A minibinder against a DUF3553 domain-containing protein

The surface covered by the binder consisted of several strands and a glycine-rich loop on a DUF3553 domain-containing protein from a Deltaproteobacteria bacterium. Aromatic, aliphatic and charged side chains lay there beside accessible backbone groups.

Target sequence: MEKRRFYLKPGDHVMHRRYPEWGVGKVLELWKGNLPGGSAYVKVIFADGKVRVFDNNSDSSTYWGKVGLIKIKEGD

Starting binder, 87 residues: SERKKRIRRIKKRAALLIRIIREGPAESVILADLAQFFSEASGKEVGIEMSSDGTIDIIIGDKRHTIRSSKLAEEAIELVEKFVASL

In silico complex, binder last:
């Protein structure tokens, strides 16, 4: 059971409040690194063609929800 | 001192990270470990951007470091070593 209020999953759509020029992003994958004490991470492909990596640990000061990434609703 | 203890901790974390990278993990794992390491060690916001031309930008605060995905392990290790040398 995760402690996070909201979570991302592959296929979710996002946008960044501070960088609207990136366009709509789509979540590709979530994973953890191998470095001990590691956090979860999320990889997102944005409409500008770039893939960006965000912190998915809600306790982190750099957690995606704290740096401006927003989960958005998608129509079918 | 607290600063010396912090630097010693960073150096231990860097050595561990380099060993992990040399074991040949997947690209995504290397990027996750780099982001974690630089966030902890610098205390700054860390960003990673991957472009279709095969470049990967590691952004630490306001400084951008470009490395090649085809040489990710080698260039990631060099970046970590340069950071540690500057402490």
């Amino acid at each position: 059971m995760e402690k996070r209020r909201f979570y991302l999953k592959p296929g979710d759509h996002v946008m960044h409040r501070r960088y609207p020029e990136w366009g709509v992003g789509k979540v590709l994958e979530l994973w953890k690194g191998n470095l001990p004490g590691g956090s979860a991470y999320v990889k997102v492909i944005f409409a500008d063609g770039k893939v960006r990596v965000f912190d998915n640990n809600s306790d982190s000061s750099t957690y995606w929800g704290k740096v401006g990434l927003i989960k958005i609703k998608e129509g079918d | 001192s607290e600063r010396k203890k912090r630097i010693r901790r960073i150096k231990k974390r860097a050595a561990l990270l380099i060993r992990i990278i040399r074991e040949g993990p997947a690209e995504s794992v290397i990027l996750a470990d780099l982001a974690q390491f630089f966030s902890e060690a610098s205390g700054k916001e860390v960003g990673i951007e991957m472009s279709s031309d095969g470049t990967i930008d590691i952004i630490i605060g306001d400084k951008r470091h470009t490395i090649r995905s085809s040489k990710l392990a080698e260039e990631a290790i060099e970046l970590v070593e340069k950071f540690v040398a500057s402490l």

The binder's first two helices met the target loop around L35 and P36, and helix 2 also covered target W31 and Y41. Binder strand 1 paired with the target backbone at V51 and V53. All structures and binding effects described here were computed, not measured. Each step made replacements in the best design so far, called the reference.

Step 1. R13Y and S28N were made together. Binder R13 had touched target L35 and hydrogen-bonded to the P36 backbone, while S28 had bonded to target W31 and K43. The pair was predicted to be harmless but no improvement, and was not kept. Both positions retained their contacts, N28 added a hydrogen bond to target E29, and binder E45 gained a salt bridge with target R18, all without evident benefit.

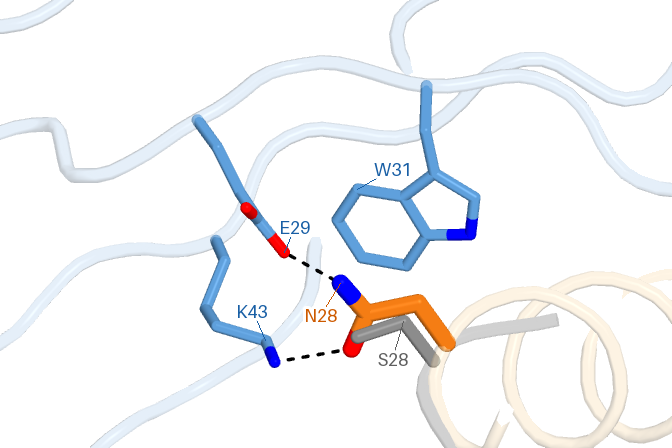
S28N is shown with the old side chain in gray, the new in orange, and target E29, W31 and K43 in blue. Here and below, any dashes link polar atoms that lie close in one sampled model; the text goes by what most predictions agree on, which may be fewer bonds.

Step 2. L16F enlarged a helix 1 leucine that rested against target L35 and P36. The calculation disfavored it. The ring touched the same two residues, so the contacts did not explain the loss.

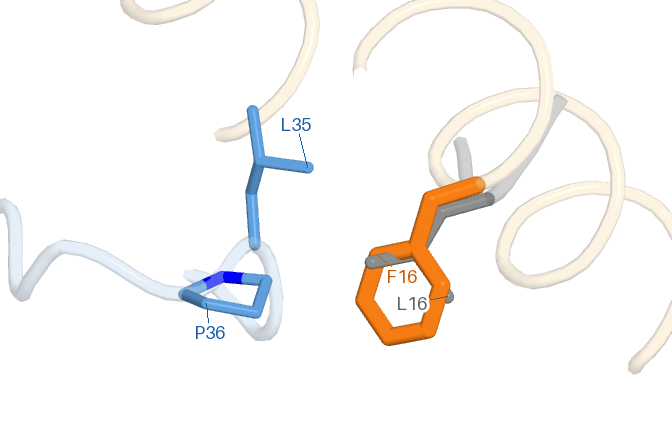
L16F is shown beside target L35 and P36.

Step 3. D33V was combined with M50V. Binder D33, in helix 2, had hydrogen-bonded to the backbone of target N34 and L35, and M50 had paired with target V51. By the model, this variant was far less likely to bind, and it could not be placed reliably. Valine's side chain cannot accept hydrogen bonds from the loop, a plausible cause, although neither replacement was tested alone.

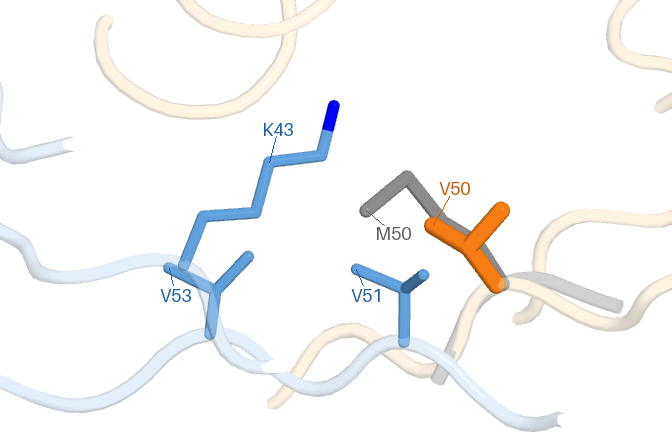
M50V is shown near target K43, V51 and V53.

Step 4. S28K replaced the serine beside target W31 and K43, and M50I the methionine lying on target V51. Favored by the calculation, the pair became the reference. K28 exchanged the bond to K43 for a salt bridge with target E29, I50 preserved the strand pairing, and binder E45 again reached target R18. Better charge complementarity probably contributed, but this step could not divide the credit.

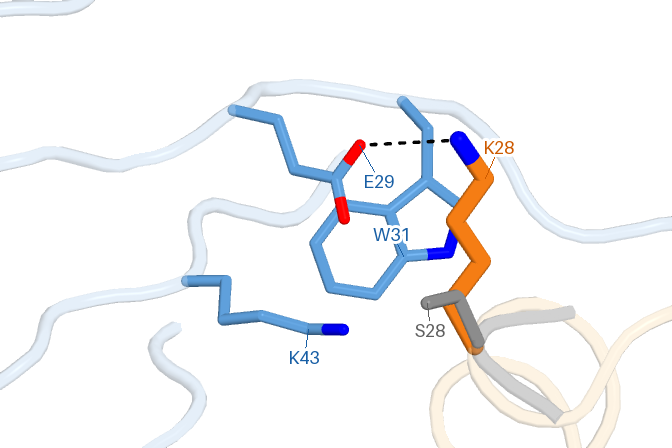
S28K is shown with target E29, W31 and K43.

Step 5. Q36K in helix 2 accompanied A73P in helix 3. Binder Q36 had touched target L35 and hydrogen-bonded to P36, S39 and Y41, whereas A73 had no lasting target contact. The combination was predicted to be helpful and was carried forward. K36 kept the backbone bond to Y41 and bonded to the target G37 backbone in place of P36 and S39. This shifted hold may have suited the loop, though an indirect effect of the proline remained possible.

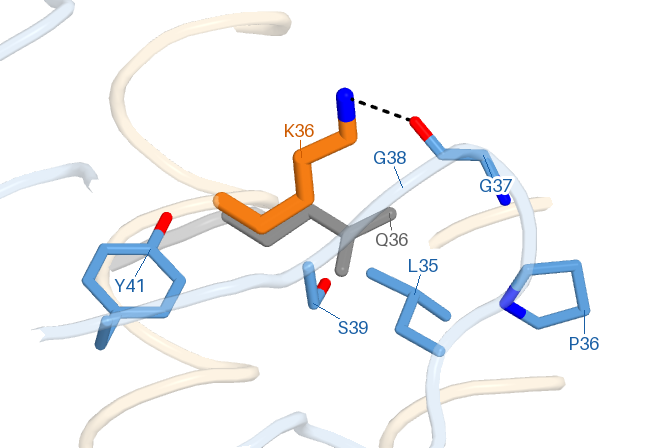
Q36K is shown against target residues L35 to S39 and Y41.

Step 6. R13M altered the arginine at target L35 and P36, and I48L the strand residue paired with target V53. The calculation strongly disfavored the result. M13 lost the hydrogen bond to P36, while L48 kept its pairing and packing. Either the missing bond or the loss of a beta-branched side chain, which generally suits strands, could have been responsible.

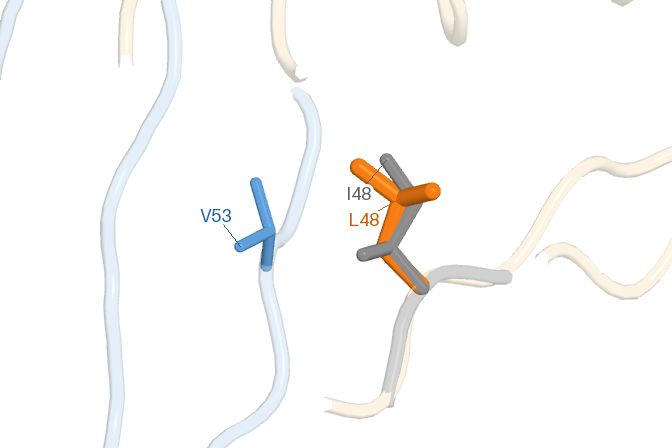
I48L is shown next to target V53.

Step 7. L17W placed a tryptophan in helix 1, where leucine had only grazed target L35. It was predicted to be very harmful. Yet W17 lay against L35, and binder A32 and D33 gained hydrogen bonds to target Y41 and S39, respectively. These additions did not account for the outcome; the bulky ring may have strained the binder's own packing.

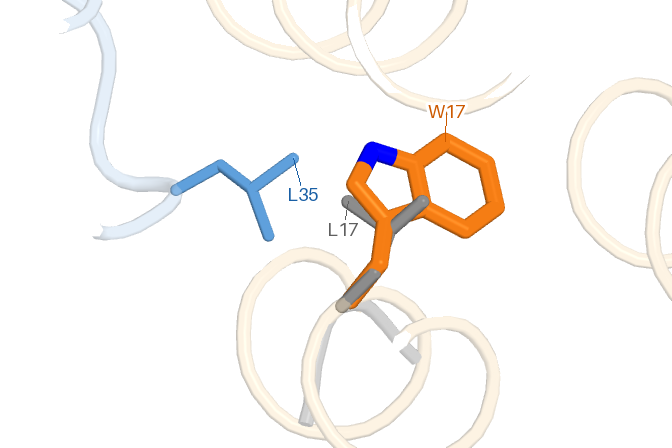
L17W is shown beside target L35.

Step 8. K28S restored the original serine in place of the lysine paired with target E29. The model rated this design less likely to bind. Serine kept the contacts with target W31 and recovered the bond to K43, but the salt bridge was gone. This isolated reversal supported a contribution from the charge pair.

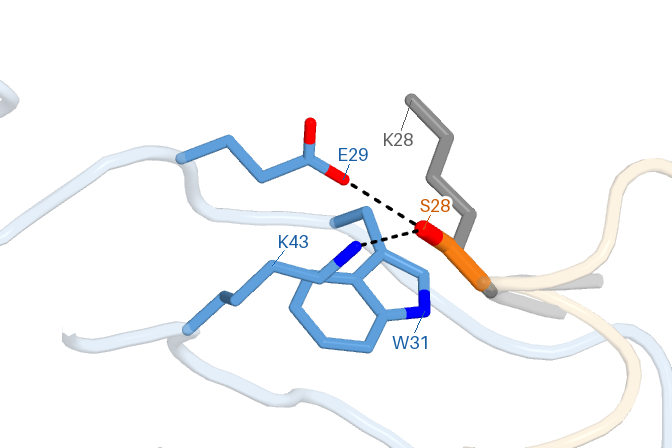
K28S is shown among target E29, W31 and K43.

Step 9. K36H exchanged the lysine that lay along target L35, G37 and S39. The replacement was disfavored by the calculation. Histidine preserved the bonds to target G37 and Y41 and added packing against G38 and Y41, while binder D33 bonded to target S39. Lysine's flexibility or positive charge may have mattered more than the extra contact.

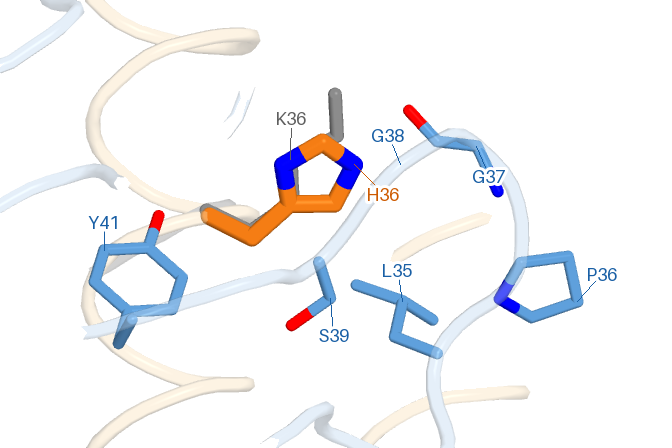
K36H is shown with target residues L35 to S39 and Y41.

Step 10. A35H enlarged a helix 2 alanine that touched target Y41. Binding became more likely, by the model, and this design took over as the reference. H35 still lay against the tyrosine and now hydrogen-bonded to it as well. A polar ring plausibly matched a partner that is itself both aromatic and polar.

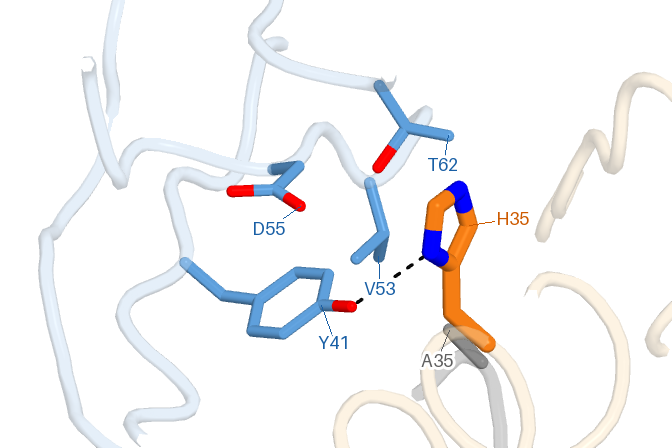
A35H is shown near target Y41, V53, D55 and T62.

Step 11. R13H was made with E49S. Binder R13 had engaged target L35 and P36, and E49 had formed salt bridges with target K50 and R52. The pair was predicted to be severely harmful, and no dependable bound arrangement emerged. Removing an acid from two basic partners was a likely cause, but the histidine's share was unknown.

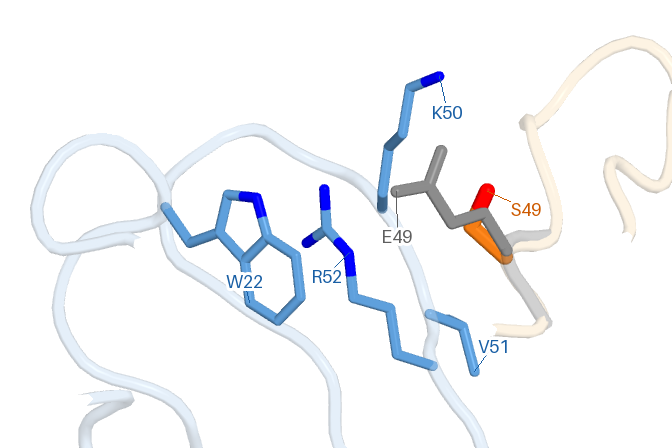
E49S is shown with target W22, K50, V51 and R52.

Step 12. K28M substituted an uncharged chain of similar length for the lysine touching target E29 and W31. The calculation disfavored methionine. It kept the W31 contacts and leaned on target K43, but formed no salt bridge. Together with step 8, this suggested that the position benefited from charge more than from length.

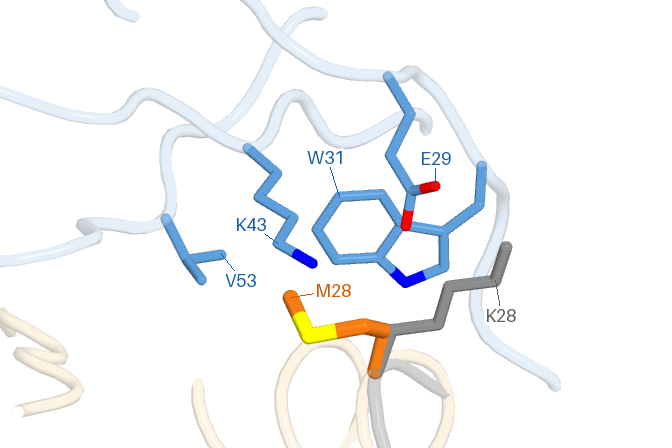
K28M is shown beside target E29, W31, K43 and V53.

Step 13. S39E changed a serine at the margin of target T62, and I50R the isoleucine resting on target V51. Together they were predicted to be harmful. E39 hydrogen-bonded to T62 but brought its charge close to target D55, and R50 kept the backbone pairing without the packing on V51. Repulsion, lost nonpolar contact or both may have outweighed the new bond.

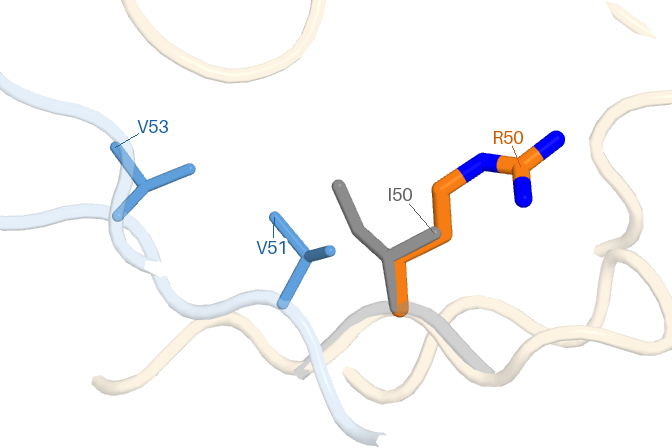
I50R is shown with target V51 and V53.

Step 14. I50M returned methionine to the position paired with target V51, while S69A changed a loop residue with no persistent target contact. The calculation was indifferent, and the reference stood. M50 kept the V51 contacts and also reached target K43, suggesting that isoleucine had contributed little in step 4.

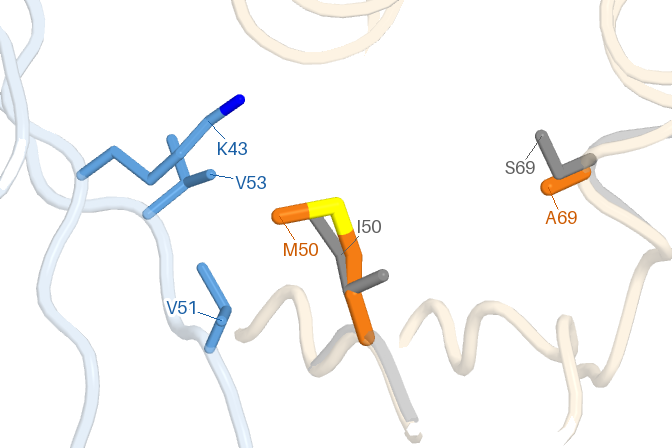
I50M and S69A are shown with target K43, V51 and V53.

Step 15. R13I and L16F replaced two helix 1 residues that both touched target L35 and P36. By the model, binding was about as likely as before, and neither was retained. I13 had no steady contact, F16 touched only L35, and binder I20 lost its packing on L35. The arginine's hydrogen bond thus seemed dispensable here, and the cost of phenylalanine in step 2 apparently depended on its surroundings.

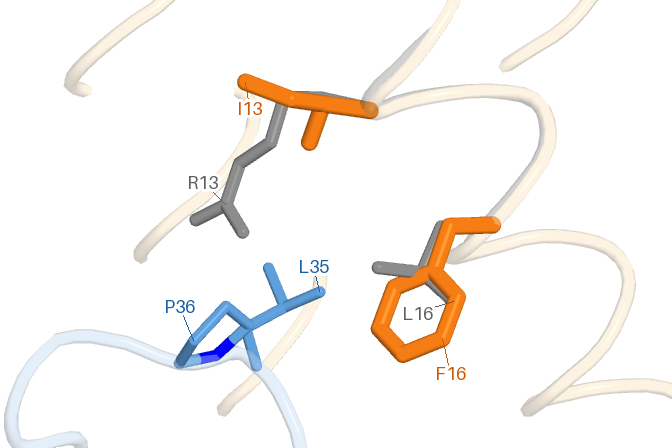
L16F and R13I are shown near target L35 and P36.

Step 16. A26S altered a loop residue without a regular target partner, and I50L the isoleucine on target V51. The pair was predicted to be harmless but offered no gain, so it was set aside. S26 made no lasting contact and L50 reproduced the pairing and packing, consistent with several nonpolar side chains fitting there.

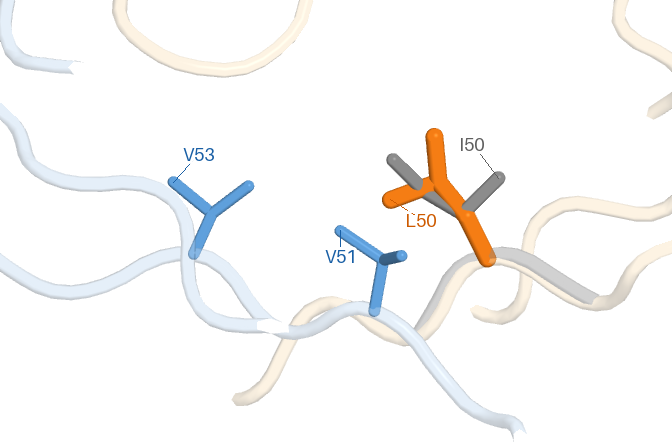
I50L is shown beside target V51 and V53.

The best design was that of step 10, carrying S28K, A35H, Q36K, M50I and A73P. The calculation strongly favored it over the start, and its interface was predicted with confidence.

Final sequence: SERKKRIRRIKKRAALLIRIIREGPAEKVILADLHKFFSEASGKEVGIEISSDGTIDIIIGDKRHTIRSSKLPEEAIELVEKFVASL

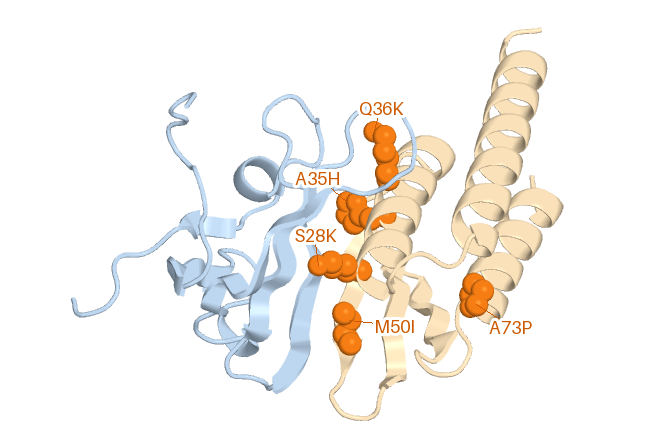
The final complex is shown with the target in pale blue, the binder in pale orange, and side chains differing from the start as orange spheres.

The predictions most clearly favored three residues on binder helix 2: lysine at 28 opposite target E29, histidine at 35 against target Y41, and lysine at 36 along the glycine-rich loop. On strand 1, they accepted isoleucine, leucine or methionine at 50 over target V51. Binder D33 at the loop backbone, I48 on target V53 and E49 beside target K50 and R52 appeared worth preserving, although that evidence came only from paired replacements. The predictions argued against tryptophan at binder position 17, phenylalanine introduced alone at 16, serine or methionine at 28, histidine at 36, and glutamate at 39 combined with arginine at 50.